Minibinder edits against a Saccharopolyspora 2'-5' RNA ligase

The target was a 2'-5' RNA ligase from Saccharopolyspora, possibly a single domain of the protein. Its site comprised the N-terminal tail and two helical stretches with their neighbouring loops. The binder was a 72-residue minibinder.

Target sequence: MPHAAQVRNHTRWRPGWNTGRTSYAWLLSLTDQPGLRTLVNQYQYALRDLPGFDLVPLEWLHILLQEVGFTDQVGDDQLHRLVAAVREHLAATPAPTLAFHHAVVLPESLALPAEPQSTVLELRQLIRRTCQDVLGEDAVPPEPEETERYLNIAHSTDEGPAIFAVTALSATPVSPTTAKATGLSLVRLNRDHSNSEWEVVEELPFGG

Starting binder: MENIEVFSVELSTDDDGNKVIKADTDKGLQIYTFEKDEDDDEGTHKLYYKLNGESIEQIFPNSQLKFLKRLL

Predicted complex (target, then binder):
């Protein structure tokens, strides 16, 4: 995956969002993966003084799958039906193993691509279809933006050349790793900070 | 600015002792040469370097220049 040569300020603006508003969302929480924590720490230590980036704290490492809707707009009955439907689908879905090798510079972030990407895409599509079936197609927010599809380890806070970040990532010796996602999290997501933060509502296990 | 993709970079030292970043990009090879000791005032510093033989003057925040000197 090639690096971007330029970065731009990461924007968190989205229609309907304001400070304090939250959305239900499905994500893979990757905060409890020792090998991944080591890998991210290796990169973040090398990047510690790099201006123009905000490092993502380890407790907020995740891959966003699908937003459900604002918490003030999704009723408890709808949410319970959605959880039940997702739980049923996940029982038939083997826990995915994801590999992480090298970080990449993206236009708004530094990220670790999860491999194979098709595994994450198929899971996202399953969850999105389930949301559409329960809530109606018109009620489901758009798929995540490209910058939210990866495991971000830093967000850009400036505009300019990325060549120094590219060089620092390329020069950093790291230990590629795998992570097994044993479950999927339904969360109350907030975007009050440069990185997304959340409270867990439910954790649903994968099958097998 | 048009999207430029960087496939790989290599940090090296040329025959004159200058630090060099070679970037393999979809727009061709880009060679950044950082000549020794082009010091400026504290605060926002000017950095002089060559890109494919063309001299460039660029202003960097002091913290970014410090990071660059540690990297190089």
């Amino acid at each position: 995956m090639p690096h971007a040569a330029q970065v731009r300020n990461h924007t968190r603006w989205r229609p309907g969002w304001n400070t304090g508003r939250t959305s239900y969302a499905w994500l893979l929480s990757l905060t409890d993966q020792p090998g991944l924590r080591t890998l991210v720490n290796q990169y973040q230590y090398a990047l510690r003084d790099l201006p123009g980036f905000d490092l993502v704290p380890l407790e907020w490492l995740h891959i966003l799958l699908q937003e459900v809707g604002f918490t003030d707009q999704v009723g408890d009955d709808q949410l319970h039906r959605l959880v039940a439907a997702v739980r049923e689908h996940l029982a038939a879905t083997p826990a995915p193993t994801l590999a992480f090798h090298h970080a990449v510079v993206l236009p708004e972030s530094l990220a670790l691509p999860a491999e194979p990407q098709s595994t994450v895409l198929e899971l996202r599509q399953l969850i999105r279809r389930t949301c559409q079936d329960v809530l109606g197609e018109d009620a489901v927010p758009p798929e995540p933006e490209e910058t939210e599809r990866y495991l971000n380890i830093a967000h850009s806070t400036d505009e300019g050349p990325a060549i120094f970040a590219v060089t620092a990532l390329s020069a950093t010796p790291v230990s590629p790793t795998t992570a097994k996602a044993t479950g999927l999290s339904l969360v109350r997501l907030n975007r009050d900070h440069s990185n997304s933060e959340w409270e867990v509502v439910e954790e649903l296990p994968f099958g097998g | 600015m048009e999207n430029i993709e960087v496939f790989s970079v290599e940090l090296s030292t040329d025959d004159d002792g200058n630090k060099v970043i070679k970037a393999d990009t979809d727009k061709g090879l880009q060679i950044y040469t950082f000549e020794k000791d082009e010091d400026d005032d504290e605060g926002t510093h000017k950095l002089y370097y060559k890109l494919n033989g063309e001299s460039i003057e660029q202003i960097f925040p002091n913290s970014q220049l410090k990071f660059l000197k540690r990297l190089l």

All structures and outcomes here were computed predictions, with nothing measured in a lab. Each mutant was built on, and compared with, the parent sequence, meaning the best design up to that point.

At the start, the binder's N-terminal loop formed backbone hydrogen bonds with the target's His3 and Ala5. Its strands lay against the target helix bearing Ile163, Phe164, Val166 and Thr167, and its own helix reached the target's Asp49, Leu50 and Pro51.

With F34A, predicted binding was essentially untouched. Phe34, in the binder's third strand, had rested against the target's Phe164. Alanine made no steady contact, but binder Ile21 now reached Phe164, which may have made up for the missing ring. The parent sequence was kept.

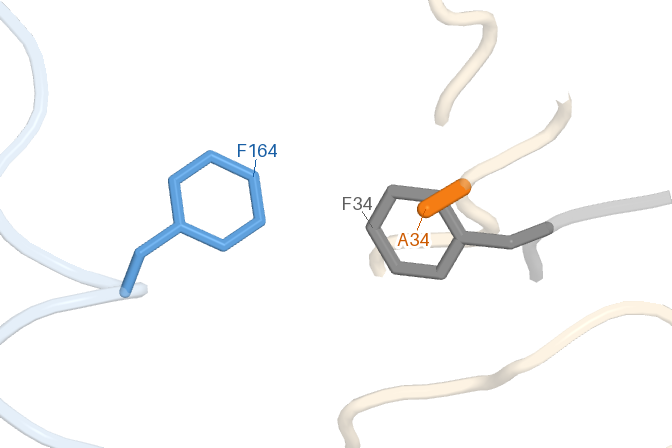
F34A beside the target's Phe164, with the old side chain in gray, the new one in orange and target residues in blue. These views use one predicted model apiece and draw its polar contacts as dashes; the text follows the consensus of the predictions, so the two can differ.

Judged against the parent sequence, the S63M mutant's modelled hold was neither firmer nor looser. Ser63, in the binder's helix, had grazed the target's Pro51, and methionine only grazed its Asp49, suggesting a peripheral position. Binder Leu47 also met the target's Phe164. The edit was not carried forward.

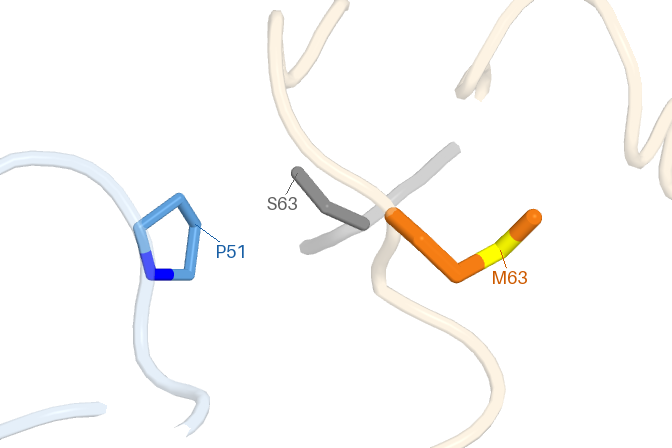
S63M with the target's Pro51.

Where V9M was made, predicted affinity was preserved. Val9, in the binder's first strand, had touched the target's Val166 and Thr167, whereas the longer methionine touched Ile163 and Thr167. The pose shifted, and the backbone bonds to the target's Ala5 and His3 passed from binder residues 4 and 6 to residues 2 and 4. One set of contacts seemed to replace a comparable one, and Val9 stayed.

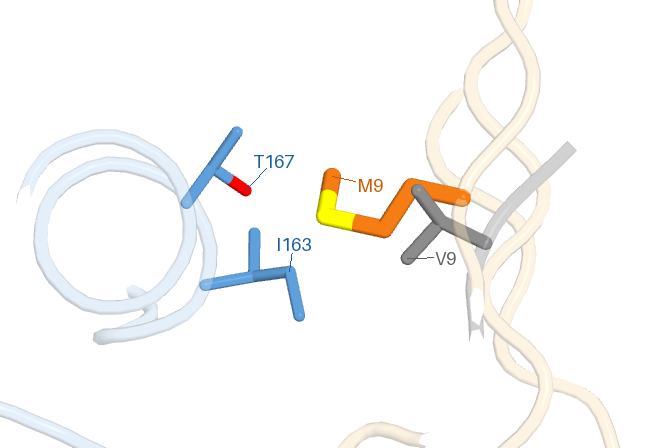
V9M with the target's Ile163 and Thr167, the old binder laid onto the new pose.

When the binder carried V9I and A23F, its computed affinity fell. Ile9 kept the target's Thr167 but lost Val166, while Phe23, in the second strand, pressed on the target's Ile163, which alanine had only brushed. The pose shifted and the loop's backbone pairing slid as it had with V9M, so the slide alone was an unlikely explanation. The added bulk may have crowded the target helix, though neither edit could be singled out. Both were dropped.

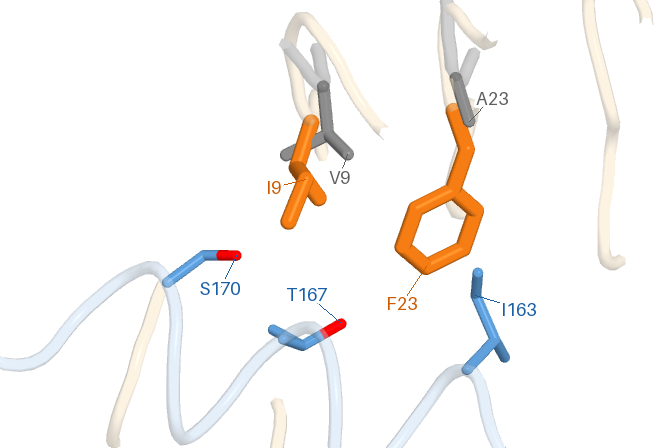
V9I and A23F with the target's Ile163, Thr167 and Ser170, the old binder laid onto the new pose.

Following Q64Y, the binder was predicted to bind more tightly. Gln64, in the binder's helix, had contacted only the target's Pro51, while tyrosine spanned Pro51 and Phe164. Binder Leu47 also gained contact with Phe164, and binder Phe60 with the target's Pro161. A flat aromatic ring suits proline and phenylalanine surfaces, and it probably filled the space between them better than glutamine. This mutant became the parent sequence.

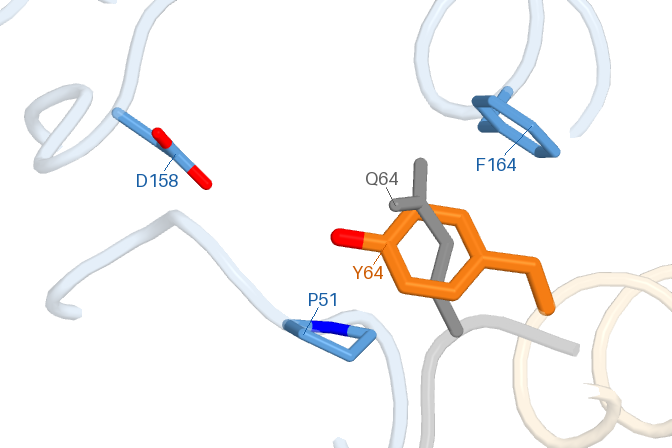
Q64Y with the target's Pro51, Asp158 and Phe164.

E5Q and V6I together appeared to boost predicted binding. Both lay in the binder's N-terminal loop. Gln5 sat against the target's Pro2 as glutamate had, without the charge. Ile6 retained valine's backbone bond to the target's His3 and its contact with Ala5, and also reached the target's Val166. That hydrophobic link between the target's tail and helix was a plausible cause, but the edits were not tested separately. Both entered the parent sequence.

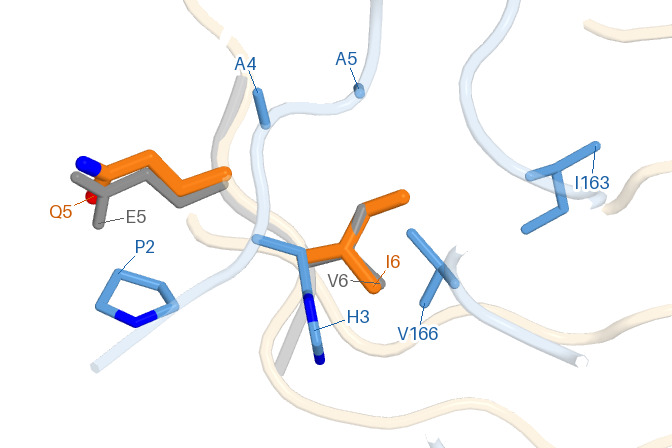
V6I and E5Q with the target's Pro2, His3, Ala4, Ala5, Ile163 and Val166.

F7M left modelled binding much as it was. At this position in the binder's first strand, phenylalanine and methionine both lay against the target's Pro2, which suggested that a nonpolar chain served as well as a ring. Phe7 was retained.

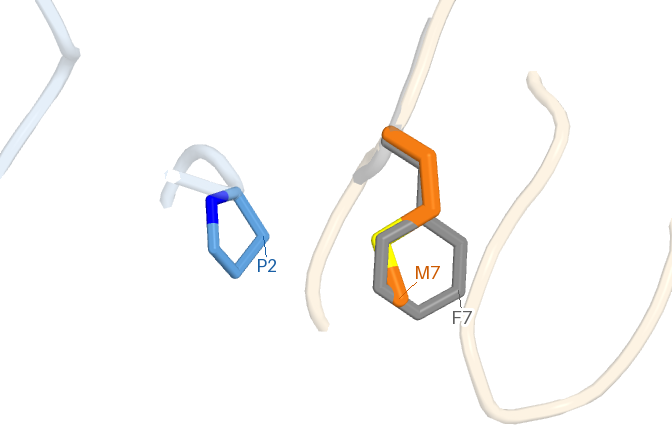
F7M with the target's Pro2.

Against the parent sequence, the mutant with F34Q and S63A had a looser predicted hold. Gln34 gave up the contact with the target's Phe164, and Ala63 skimmed the target's Pro51 much as serine had. Binder Leu68 also lost the target's Thr167. Since F34A had been tolerated earlier, removing the ring was not an adequate explanation. A polar amide beside a hydrophobic patch might have been costly, but a role for S63A could not be excluded. Neither edit was kept.

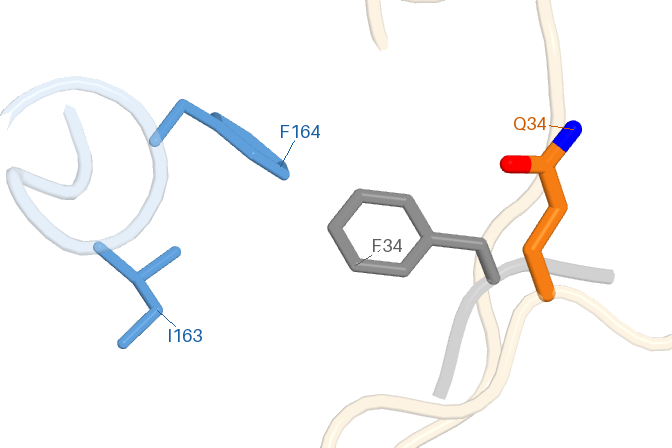
F34Q with the target's Ile163 and Phe164.

With S63T, computed affinity was preserved. Threonine, like serine, made only glancing contact with the target's Pro51, so its extra methyl group apparently found little to cover. The parent sequence stood.

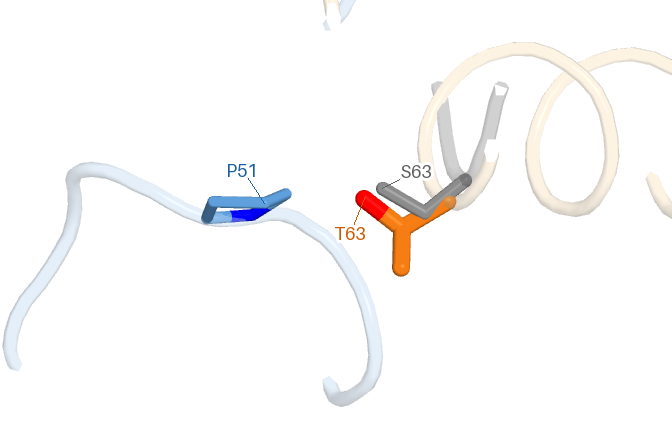
S63T with the target's Pro51.

Once the binder carried L47F, its predicted affinity fell. Leu47, in the binder's fourth strand, had nestled against the target's Pro161 and Phe164, but phenylalanine held no steady target contact. Binder Phe67 picked up Phe164, while binder Leu68 lost the target's Thr167. The larger, rigid ring probably could not fit where leucine had, and the edit was discarded.

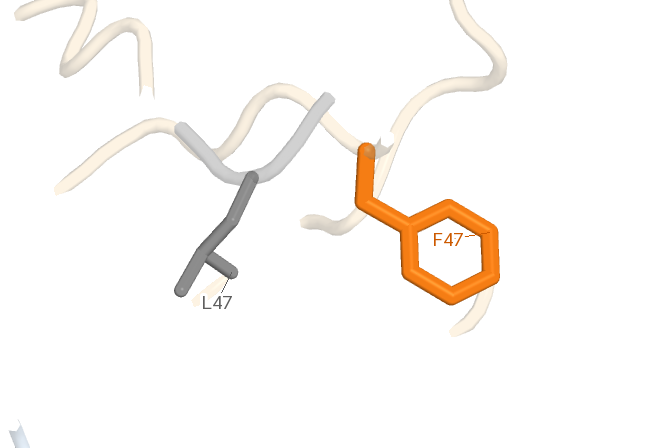
L47F, with the old binder laid onto the new pose and no target residue close enough to be drawn.

Following M1Y and F67I, the binder was expected to bind about as tightly as the parent sequence. Tyr1 lost methionine's contact with the target's Gln6. In the binder's helix, Ile67 kept the target's Asp49 and Leu50 but no longer reached Ala168. Binder Tyr64 and Leu68 lost the target's Leu50 and Thr167, respectively. A new salt bridge from binder Lys66 to the target's Asp49 may have offset these losses. Neither edit was adopted.

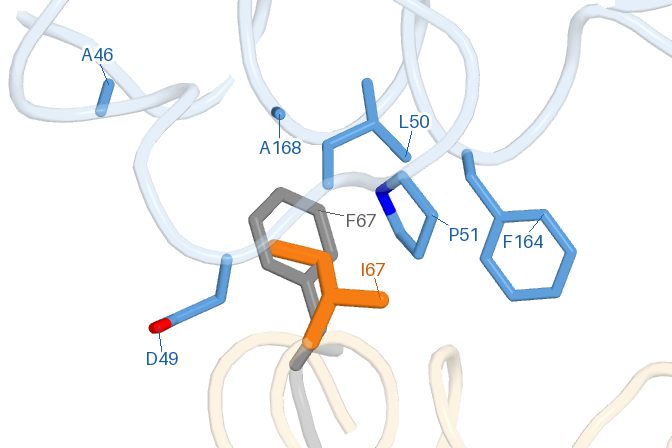
F67I with the target's Ala46, Asp49, Leu50, Pro51, Phe164 and Ala168.

I6M appeared to compromise predicted binding. Methionine kept the backbone bond to the target's His3 and the contacts with Ala5 and Val166, and even added the target's Ile163, so the contacts did not explain the decline. Perhaps a compact, beta-branched residue held the binder's loop in an extended shape better than a flexible one. Ile6 remained.

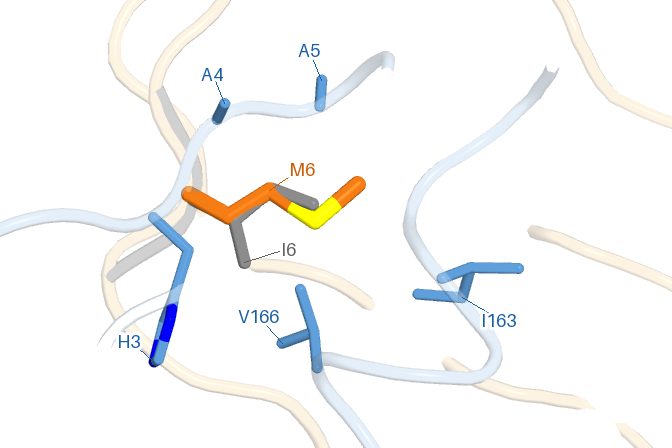
I6M with the target's His3, Ala4, Ala5, Ile163 and Val166.

With I4Y and F60V, modelled binding was largely unchanged. Tyr4 preserved the binder loop's backbone bond and contact with the target's Ala5, and Val60, in the fifth strand, still touched the target's Pro161 and Phe164. Binder Ile21 lost the target's Thr167, and binder Tyr64 its Leu50. Both edited positions seemed to tolerate a change in size, at least in combination. The parent sequence was kept.

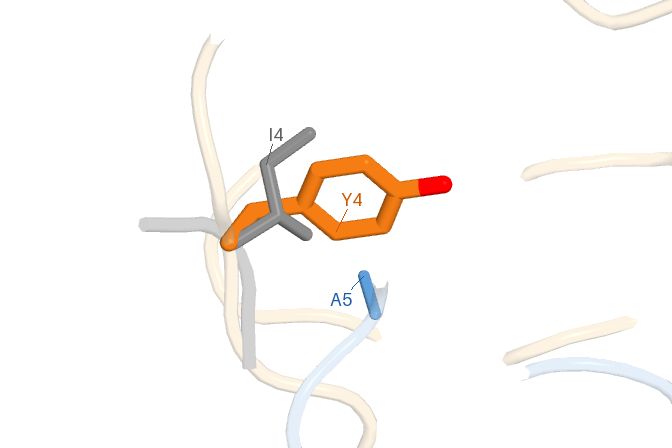
I4Y with the target's Ala5.

Relative to the parent sequence, the K19V mutant's predicted hold was firmer. Neither lysine nor valine at this position in the binder's second strand touched the target steadily. Elsewhere, binder Leu11 gained the target's Thr167 and binder Arg70 hydrogen bonded to the backbone of the target's Arg48, while binder Phe67 left the target's Asp49. Valine favors beta strands and may have steadied the sheet, so the effect was presumably indirect. This mutant became the parent sequence.

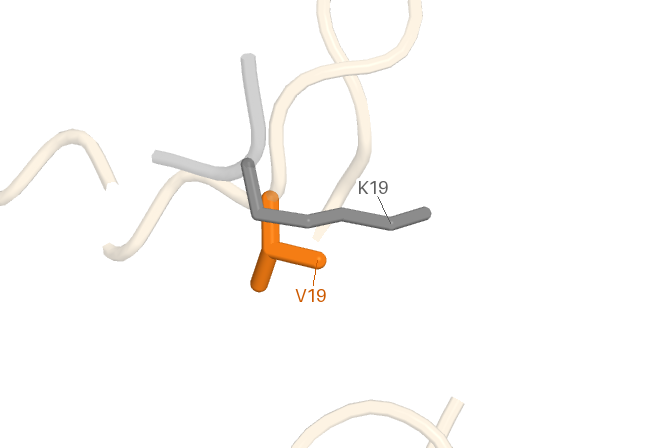
K19V, with no target residue close enough to be drawn.

Where S63Q was made, predicted affinity stayed level. Glutamine turned serine's light touch on the target's Pro51 into a fuller contact and hydrogen bonded to the backbone of the target's Asp49. At the rim of an interface such a bond competes with water, which may be why it added little. Ser63 was retained.

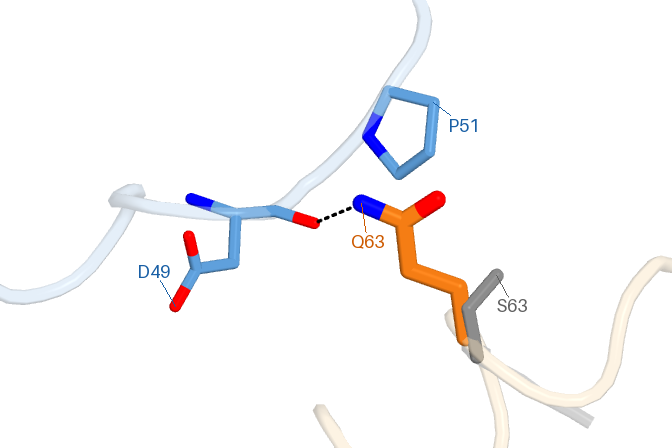
S63Q with the target's Asp49 and Pro51.

When the binder carried F60L, its computed affinity held steady. Leucine covered the target's Pro161 and Phe164 as phenylalanine had, although binder Leu47 lost Pro161. Together with the valine result, this suggested that position 60 did not require an aromatic ring. The edit was not carried forward.

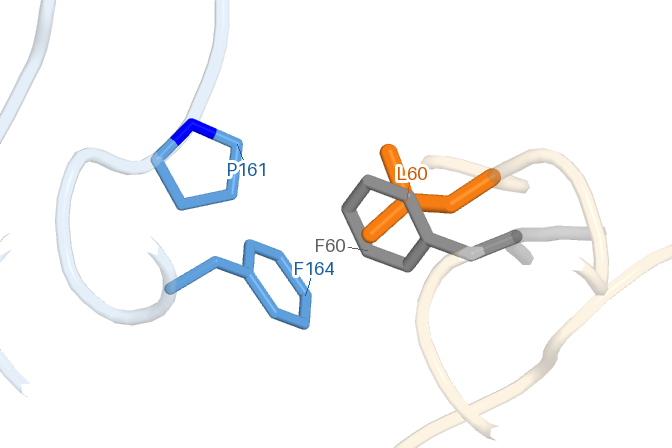
F60L with the target's Pro161 and Phe164.

Following F67Y, the binder was predicted to bind about as tightly as before. Tyrosine kept the target's Leu50 and Ala168, exchanged the target's Leu47 for Asp49, and hydrogen bonded to the backbone of its Ala46. Binder Tyr64 gained a hydrogen bond to the target's Asp158 but lost Leu50, and binder Arg70 lost its bonds to the target backbone at Ala46 and Arg48. The gains and losses seemed to cancel, and Phe67 stayed.

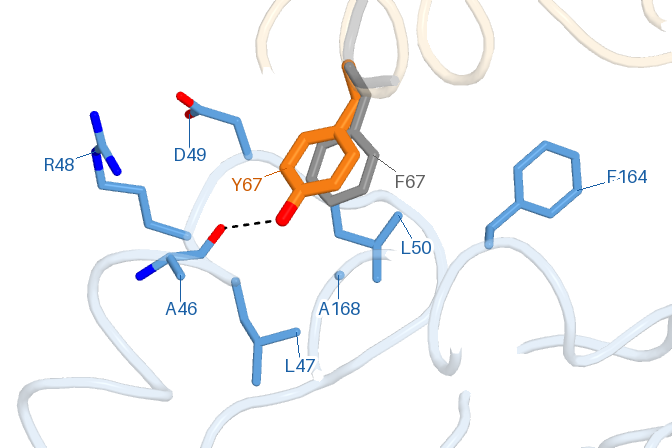
F67Y with the target's Ala46, Leu47, Arg48, Asp49, Leu50, Phe164 and Ala168.

The best design overall carried E5Q, V6I, K19V and Q64Y. It was predicted to bind far better than the starting binder, with a confidently modelled interface.

Final binder: MENIQIFSVELSTDDDGNVVIKADTDKGLQIYTFEKDEDDDEGTHKLYYKLNGESIEQIFPNSYLKFLKRLL

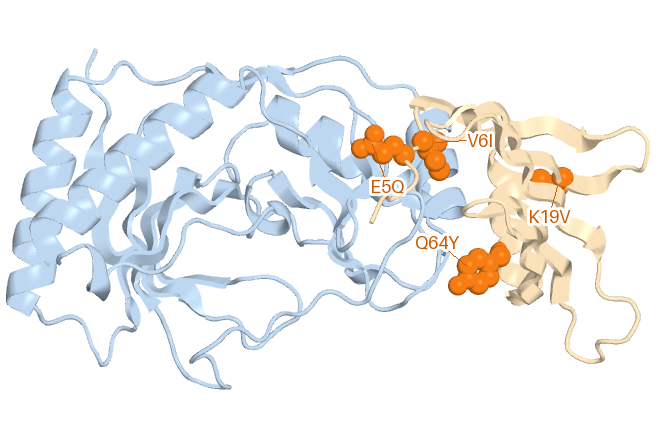
The final complex, with the target in pale blue, the binder in pale orange and side chains that differ from the start as orange spheres.

The predictions favored a binder that paired its backbone with the target's His3 and Ala5 and covered the largely hydrophobic surface from the target's Pro161 to Ala168. On the binder, they favored tyrosine at 64 to bridge the target's Pro51 and Phe164, leucine at 47 beside its Pro161, and isoleucine at 6 to reach its Val166, alongside glutamine at 5. Valine at 19 helped from outside the interface. Binder Val9, Leu11, Ile21, Tyr32, Leu68 and Leu71 completed the cover of the target helix, though most were never varied.

Binder positions 7, 60 and 67 accepted other nonpolar or aromatic side chains, and methionine, threonine or glutamine at 63 brought no predicted benefit. The predictions argued against phenylalanine at 47, methionine at 6, and the pairs V9I with A23F and F34Q with S63A. Overall, they favored well-fitted nonpolar and aromatic side chains over extra bulk or additional hydrogen bonds at the rim.